# Fitting a nanobody to the helical face of a DUF3489 protein

The surface covered by this nanobody was a mostly helical face of a DUF3489 domain-containing protein from Erythrobacteraceae. Alanines and a glycine lay among larger nonpolar side chains, with lysine, arginine and histidine nearby.

Target sequence: MTTKTPKKPAAKATKTAPPRETKIGKVIALLKRKQGATLDQIVKATGWQPHTARAAMTGLKKKGYTIERKAFDGVSHYLITASARV

Starting nanobody (VHH): EVQVVESGGGLVQPGGSLRLSCAASGFPSGTDILLIGWYRQAPGNQHERVAIIFEDGFTEYPDSVKGRFTISRDNAKNTGYLQMNSLKSEDTAVYYCATLLFDDDYNLPHYWGQGTQVTVSS

Predicted starting complex, target first:
Amino acid sequence: MTTKTPKKPAAKATKTAPPRETKIGKVIALLKRKQGATLDQIVKATGWQPHTARAAMTGLKKKGYTIERKAFDGVSHYLITASARV
Amino acid sequence: EVQVVESGGGLVQPGGSLRLSCAASGFPSGTDILLIGWYRQAPGNQHERVAIIFEDGFTEYPDSVKGRFTISRDNAKNTGYLQMNSLKSEDTAVYYCATLLFDDDYNLPHYWGQGTQVTVSS
């Protein structure tokens, strides 16, 4: 019996990603960079408060994005990884 | 139509307690309530956040109410609650509930209730 980290079943993906010029589109673009983004970078790009930015990332996970948190020099970076959901 | 309705306000003596409720309804299918927050505004002042709760139960409070106010939510009922203990005259304000949604079009709209008056007076 292989125990794999379960991937979400084929979650209903949206037909299109939001446009990059919207605030959530900017967040997705930042998170797709190789280095991802810090919370502060997301806040600056959107003008949101930090709690809104955290809530938005939880909302993106519910939409089917895989968001990982990695630390570089003690600073958390968030990034959208290549999903195993191909 | 989305509705956010507060209840539970009233007149109370210093040192007393009140529990506010925030009922949210009218969302399209598939909409998440990412945050429920309570804000207050006294006459002539800007609004002040007094509590927020995330969908997963994480909470934040400013120092002015920490230890006295407790926010909670019931996700099955789309309802938030604010337990206010050890009330002081400076807590007198209109208390507003606000919700942050995440809809299927990737919008994060806020909806506010009309407010409920809390008066702390001898």

Numbering is sequential along each chain, not by an antibody scheme. Structures and outcomes alike were computed, and none was measured in an assay.

At the start, the binder's CDR1 and CDR2 loops lay along the target from His51 to Lys62, while CDR3 reached target residues including Pro18, Ile24, Trp48 and Lys63. Each candidate was made from the current lead, the best design so far, and compared with it. Mutations were carried forward only when a candidate became the lead.

## Candidate 1: p.Glu55Leu

The CDR2 mutation p.Glu55Leu improved predicted binding and was carried forward. Glu55 had both rested against target Lys62 and formed a salt bridge with it; leucine kept only the packing. Lysine has a hydrocarbon stem beneath its charged tip, and a nonpolar partner may have suited that stem better.

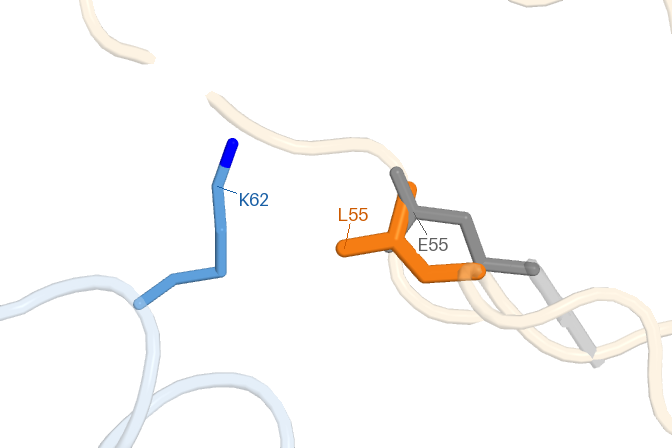
The p.Glu55Leu site beside target Lys62, with the old side chain in gray, the new in orange and the target in blue. Dashes in these pictures mark polar contacts in a single prediction; a bond that most other predictions lack is treated as absent in the text.

## Candidate 2: p.Tyr106Met and p.Leu108Lys

Combining p.Tyr106Met and p.Leu108Lys in CDR3 greatly reduced predicted binding. Tyr106 had touched target Lys15, Pro18, Ile24, Leu60, Lys63 and Tyr65, while Leu108 met target Ile24, Trp48 and Ala56. The candidate could not be placed reliably on the target. Losing a broad ring or bringing charge into a nonpolar patch could each explain this.

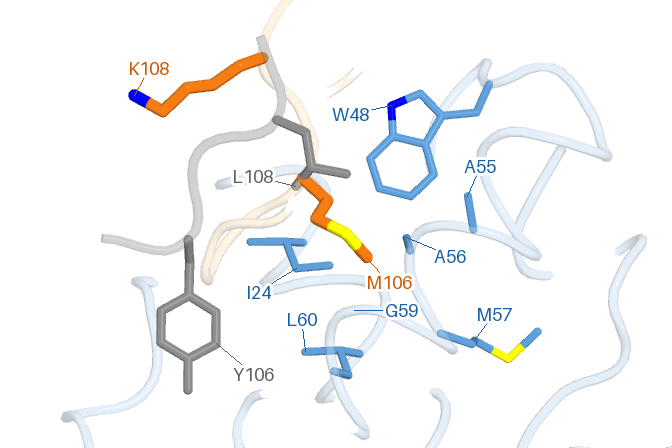
The p.Tyr106Met and p.Leu108Lys mutations overlaid on the earlier pose, near target Ile24, Trp48 and Leu60.

## Candidate 3: p.Leu34Glu and p.Phe102Gln

With p.Leu34Glu in CDR1 and p.Phe102Gln in CDR3, the candidate scored far below the current lead. Leu34 had covered target Ala55 and Gly59, and Phe102 had lain against target Ile24, Gly59, Leu60 and Lys63. No dependable binding geometry emerged. Both replacements were polar, and this largely nonpolar surface probably offered little in exchange for the water they would have to shed.

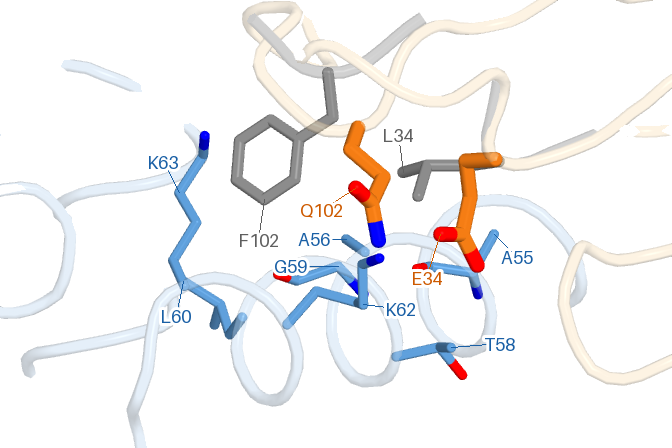
The p.Leu34Glu and p.Phe102Gln mutations overlaid on the earlier pose, near target Ala55, Gly59 and Leu60.

## Candidate 4: p.His110Tyr

In CDR3, p.His110Tyr was expected to reduce affinity. His110 had made no steady contact, whereas tyrosine formed a hydrogen bond to target Thr52, which binder Leu100 now also touched. However, binder Tyr106 lost its packing against target Leu60 and Tyr65. In this setting, the new bond apparently did not repay the disturbance elsewhere in the loop.

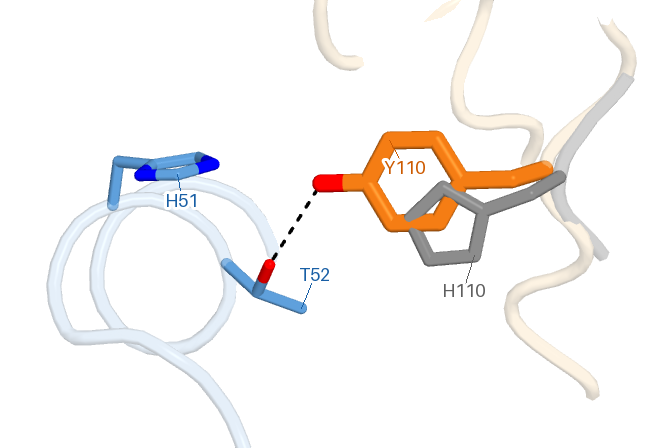
The p.His110Tyr site with target His51 and Thr52.

## Candidate 5: p.Tyr106Leu

Predicted binding was reduced by p.Tyr106Leu. Leucine still reached target Pro18 and Lys63, but gave up the ring's contacts with target Lys15, Ile24, Leu60 and Tyr65. A backbone hydrogen bond also appeared between binder Gly30 and target Lys63. Nonpolar character alone seemed insufficient at a position where tyrosine had spanned so wide a patch.

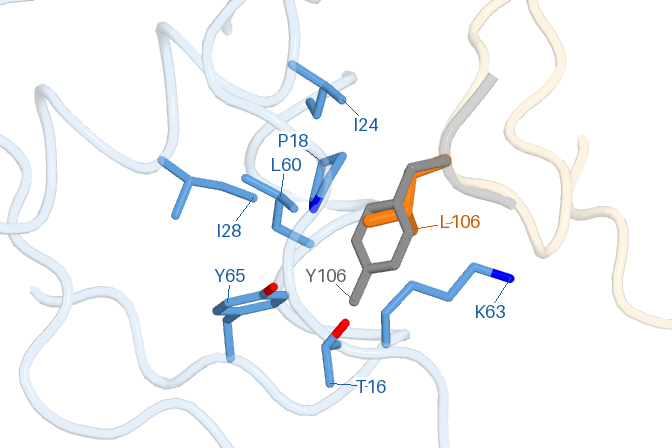
The p.Tyr106Leu site among target Pro18, Ile24, Leu60, Lys63 and Tyr65.

## Candidate 6: p.Leu34Trp

The CDR1 mutation p.Leu34Trp sharply reduced predicted binding. Leucine had fitted against target Ala55 and Gly59; with tryptophan, the binder's placement became uncertain. Such small target residues let a partner approach the helix backbone closely, so there may have been no room for a bulky indole.

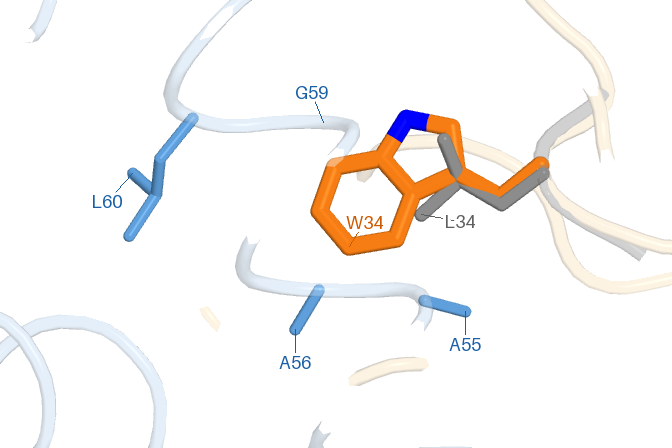
The p.Leu34Trp mutation overlaid on the earlier pose, beside target Ala55 and Gly59.

## Candidate 7: p.Leu55Ala

The candidate carrying p.Leu55Ala in CDR2 scored below the current lead. Where leucine had pressed against target Lys62, alanine only grazed that residue and target Thr58. The salt bridge from binder Asp32 to the same lysine also disappeared. Leucine's length may therefore have helped both to cover the lysine and to orient it toward its acidic partner.

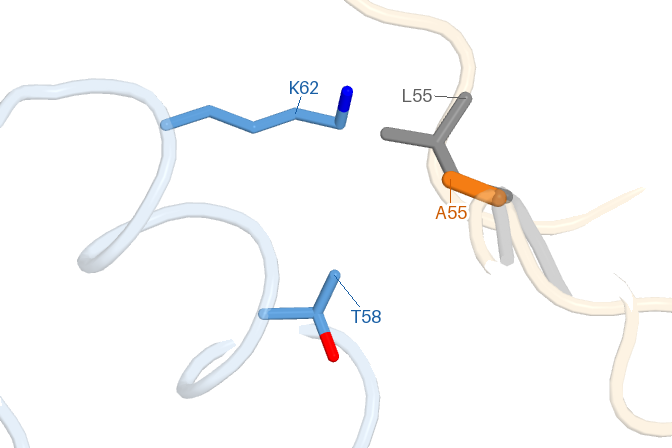
The p.Leu55Ala site with target Thr58 and Lys62.

## Candidate 8: p.Phe102Gly and p.Tyr106Phe

Together, p.Phe102Gly and p.Tyr106Phe were expected to reduce affinity severely. Both original rings had touched target Ile24, Leu60 and Lys63, and the new complex was too uncertain to assign contacts. Glycine removed an entire side chain and phenylalanine only a hydroxyl, making the former the likelier cause, although neither was tested alone.

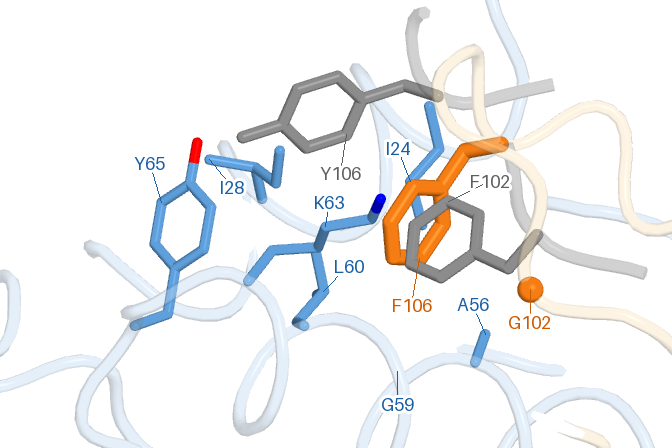
The p.Phe102Gly and p.Tyr106Phe sites with target Ile24, Gly59, Leu60, Lys63 and Tyr65.

## Candidate 9: p.Asp104Tyr

Introducing p.Asp104Tyr into CDR3 reduced predicted binding. Aspartate had touched target Lys15 and formed a salt bridge with target Lys63, which tyrosine merely brushed. Binder Tyr106 also lost contact with target Tyr65. A small acid seemed better matched to these lysines than a large neutral ring.

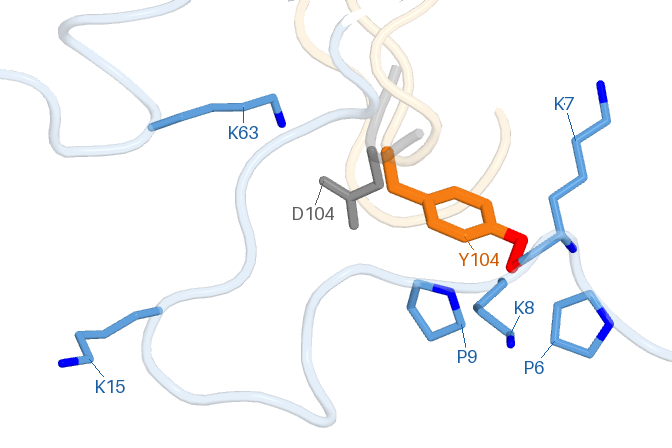
The p.Asp104Tyr site with target Lys8, Lys15 and Lys63.

## Candidate 10: p.Phe58Gln and p.Phe102Gln

Pairing p.Phe58Gln in CDR2 with p.Phe102Gln gave a candidate that scored below the current lead. Binder Phe58 had leaned on target Arg54, which Gln58 scarcely reached. Gln102 stayed against target Gly59 and Lys63 and hydrogen-bonded to the glycine's backbone, but lost target Ile24 and Leu60. Binder Asp103 and Asp104 also lost their bonds to target Lys63. The decline was milder than in candidate 3, which shared p.Phe102Gln, suggesting that p.Leu34Glu had contributed there.

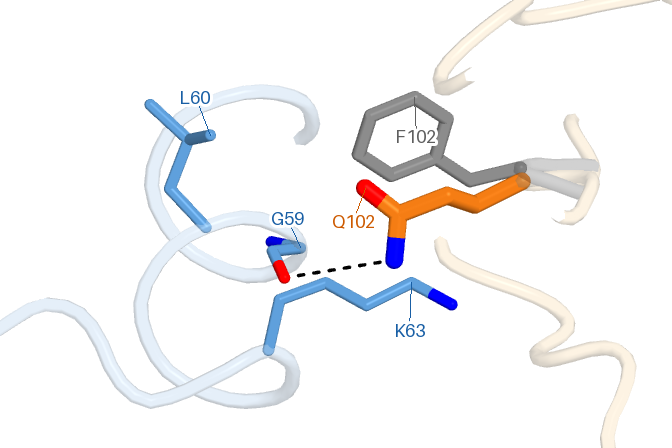
The p.Phe102Gln site with target Gly59, Leu60 and Lys63, the old binder overlaid on the new pose.

## Candidate 11: p.Phe102Asp

On its own, p.Phe102Asp greatly reduced predicted binding. No trustworthy pose remained once the ring covering target Ile24, Gly59, Leu60 and Lys63 was gone. Aspartate was probably too short to fill that space and too costly to bury, despite the nearby lysine.

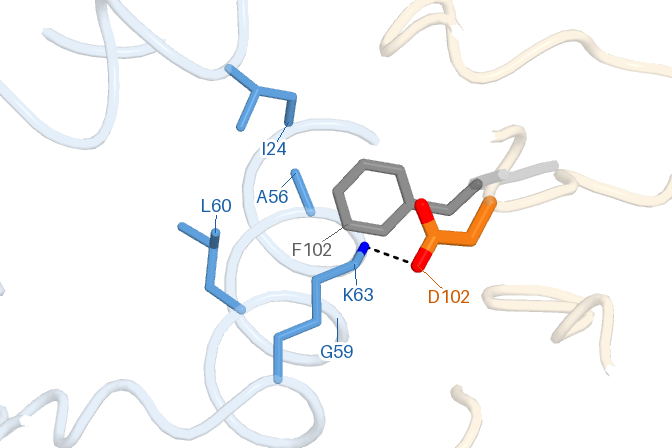
The p.Phe102Asp site with target Ile24, Gly59, Leu60 and Lys63.

## Candidate 12: p.Phe102Lys

With p.Phe102Lys, the candidate scored far below the current lead. Its contacts could not be assigned with confidence. Since both charges fared badly, the likely problem was replacing a flat, nonpolar ring with a charged group beside target Ile24 and Leu60, whatever its sign.

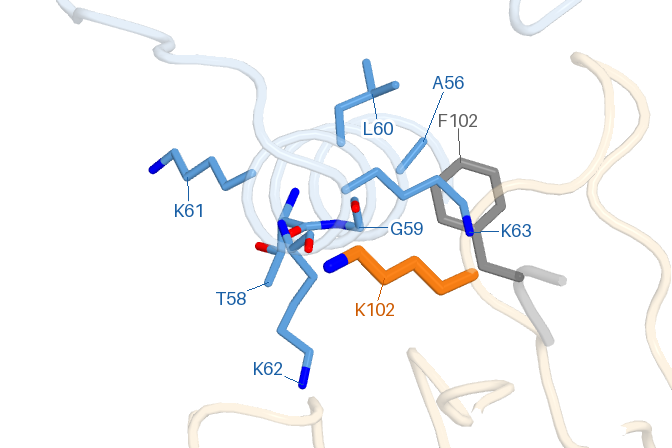
The p.Phe102Lys mutation overlaid on the earlier pose, near target Gly59, Leu60, Lys62 and Lys63.

## Candidate 13: p.Phe54Met and p.Asp105Ile

The combination of p.Phe54Met in CDR2 and p.Asp105Ile in CDR3 was expected to reduce affinity. Methionine preserved the ring's contacts with target His51, Arg54 and Ala55. Isoleucine gave up a salt bridge to target Lys15 and found no steady partner, while binder Asp104 lost its bridge to target Lys63. Lost charge pairing was a plausible cause, though the mutations were not separated.

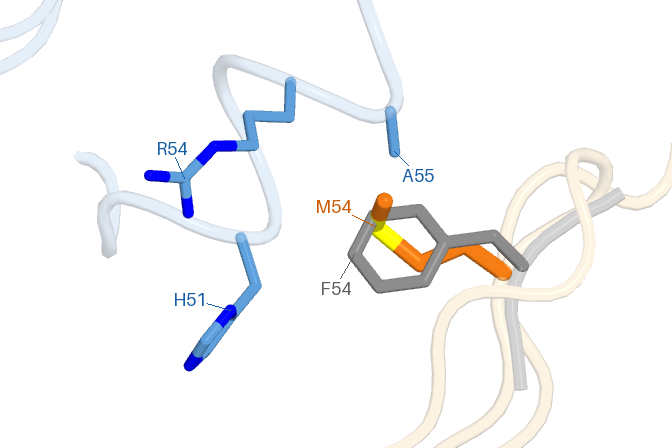
The p.Phe54Met site with target His51, Arg54 and Ala55.

## Candidate 14: p.Leu35Ser and p.Phe102Asn

When p.Leu35Ser in CDR1 accompanied p.Phe102Asn, predicted binding was strongly reduced. Leu35 had covered target His51 and Ala55, along the helix from the patch beneath binder Phe102. With smaller, polar residues at both positions, the binder found no convincing placement. Lost nonpolar packing probably mattered, but the serine's share remained unknown.

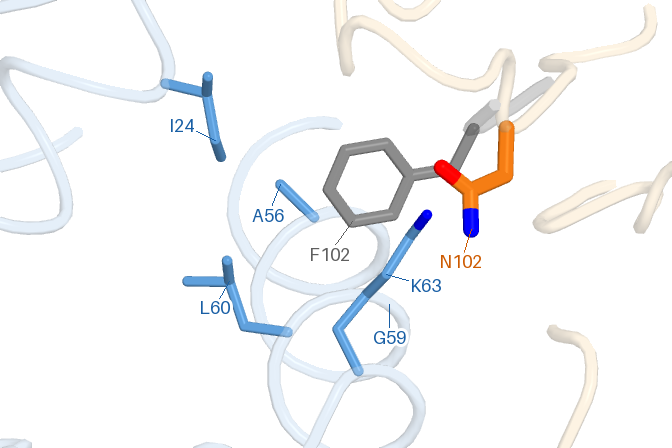
The p.Phe102Asn site with target Ile24, Gly59, Leu60 and Lys63.

## Candidate 15: p.Gly30Leu and p.Leu34Phe

The CDR1 pair p.Gly30Leu and p.Leu34Phe scored far below the current lead. Gly30 had only skimmed target Lys63, and Leu34 had sat over target Ala55 and Gly59; the new arrangement was unresolved. Crowding at binder position 34 would agree with the tryptophan result, although replacing a flexible glycine might also have strained the loop.

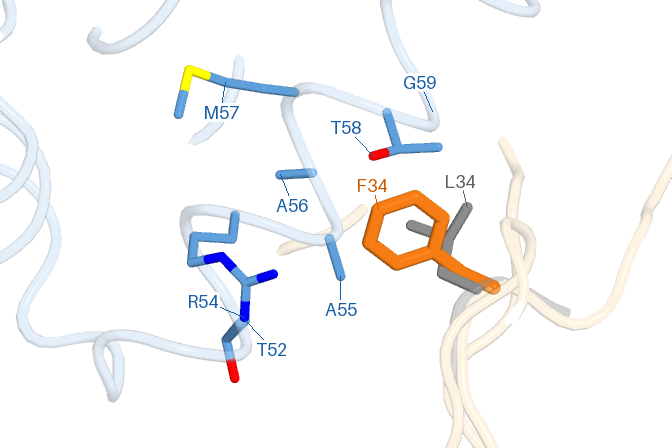
The p.Leu34Phe mutation overlaid on the earlier pose, near target Ala55, Thr58 and Gly59.

## Candidate 16: p.Phe54Asp and p.Phe58Ile

In CDR2, p.Phe54Asp and p.Phe58Ile together were expected to enhance affinity, and both were carried forward. Phe54 had contacted target His51, Arg54 and Ala55, but aspartate only grazed the alanine. Ile58 gave up its predecessor's packing against target Arg54, while binder Asp56 gained a hydrogen bond to target Thr58. Added negative charge may have suited this basic surface, but the contacts did not fully explain the gain.

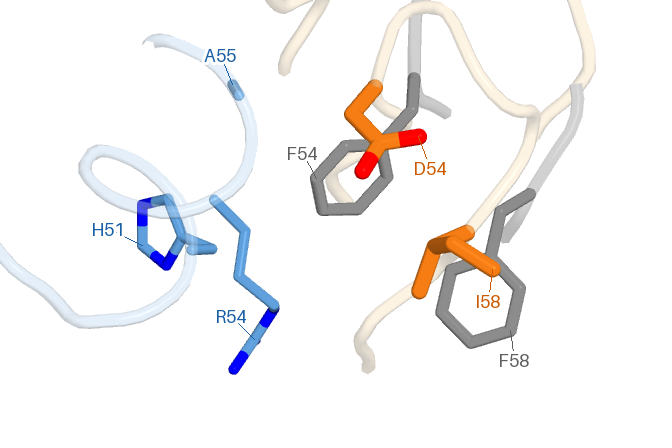
The p.Phe54Asp and p.Phe58Ile sites with target His51, Arg54 and Ala55.

## Candidate 17: p.Pro109Glu and p.His110Tyr

Carrying p.Pro109Glu and p.His110Tyr in CDR3, this candidate scored above the current lead and replaced it. Neither original residue had a steady target contact, nor did Glu109, but Tyr110 packed against and hydrogen-bonded to target Thr52. Binder Leu34 gained contact with target Gly59, while binder Asp56 lost its bond to target Thr58 and binder Leu108 left target Ile24.

The same tyrosine had reduced predicted binding in candidate 4. Replacing proline may have let the loop accommodate it, although CDR2 had also changed in the meantime.

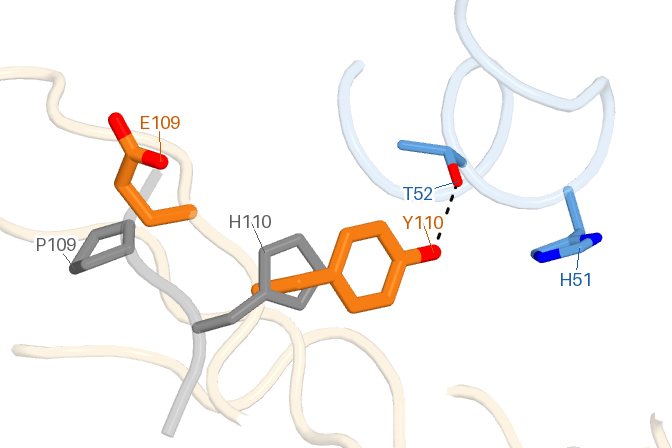
The p.Pro109Glu and p.His110Tyr sites with target His51 and Thr52.

## Candidate 18: p.Phe102Ile

The mutation p.Phe102Ile greatly reduced predicted binding. Isoleucine retained target Gly59 and Lys63 but missed target Ile24 and Leu60, and a new backbone hydrogen bond from binder Gly30 to target Lys63 did not compensate. The site appeared to need phenylalanine's reach and shape as well as its nonpolar character.

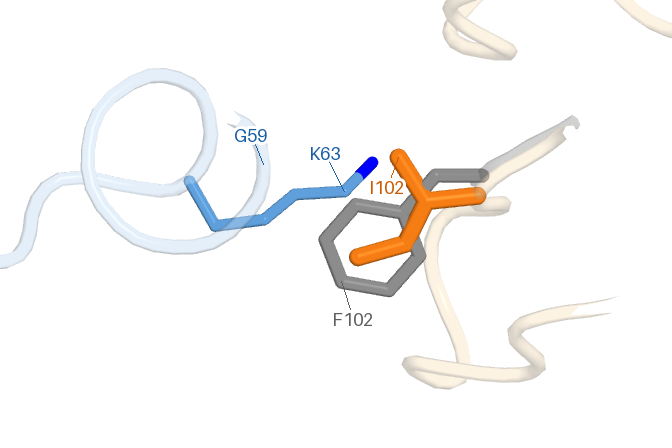
The p.Phe102Ile site with target Gly59 and Lys63, the old binder overlaid on the new pose.

## The final design

Candidate 17 was the best overall and scored far above the starting nanobody, with a moderately confident predicted interface. It carried p.Phe54Asp, p.Glu55Leu, p.Phe58Ile, p.Pro109Glu and p.His110Tyr.

Final sequence: EVQVVESGGGLVQPGGSLRLSCAASGFPSGTDILLIGWYRQAPGNQHERVAIIDLDGITEYPDSVKGRFTISRDNAKNTGYLQMNSLKSEDTAVYYCATLLFDDDYNLEYYWGQGTQVTVSS

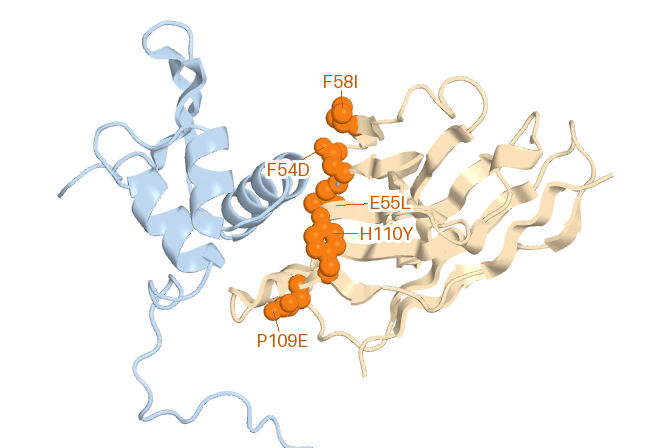
The final complex, with the target in pale blue, the binder in pale orange and side chains differing from the start as orange spheres.

## What the target wants from a binder

The predictions favored an aromatic core in CDR3, with Phe102 over target Ile24, Gly59 and Leu60, and Tyr106 extending toward target Pro18 and Tyr65. They preferred leucine at binder position 34, against target Ala55 and Gly59, and at position 55, against target Lys62. Binder Leu35 and Leu108 added nonpolar contacts, though neither was varied alone.

Around this core, acidic side chains suited the modelled interface: binder Asp32, Glu60 and Asp104 paired with target Lys62, Arg54 and Lys63, respectively. Rings were dispensable at binder positions 54 and 58 when replaced by aspartate and isoleucine together, and Tyr110 was favored only alongside Glu109 and that revised CDR2.

The changes to avoid, on these predictions, were charged, polar or smaller residues at binder position 102, a shorter side chain at 55 or 106, bulk and probably charge at 34, and loss of the CDR3 acids facing the target's lysines.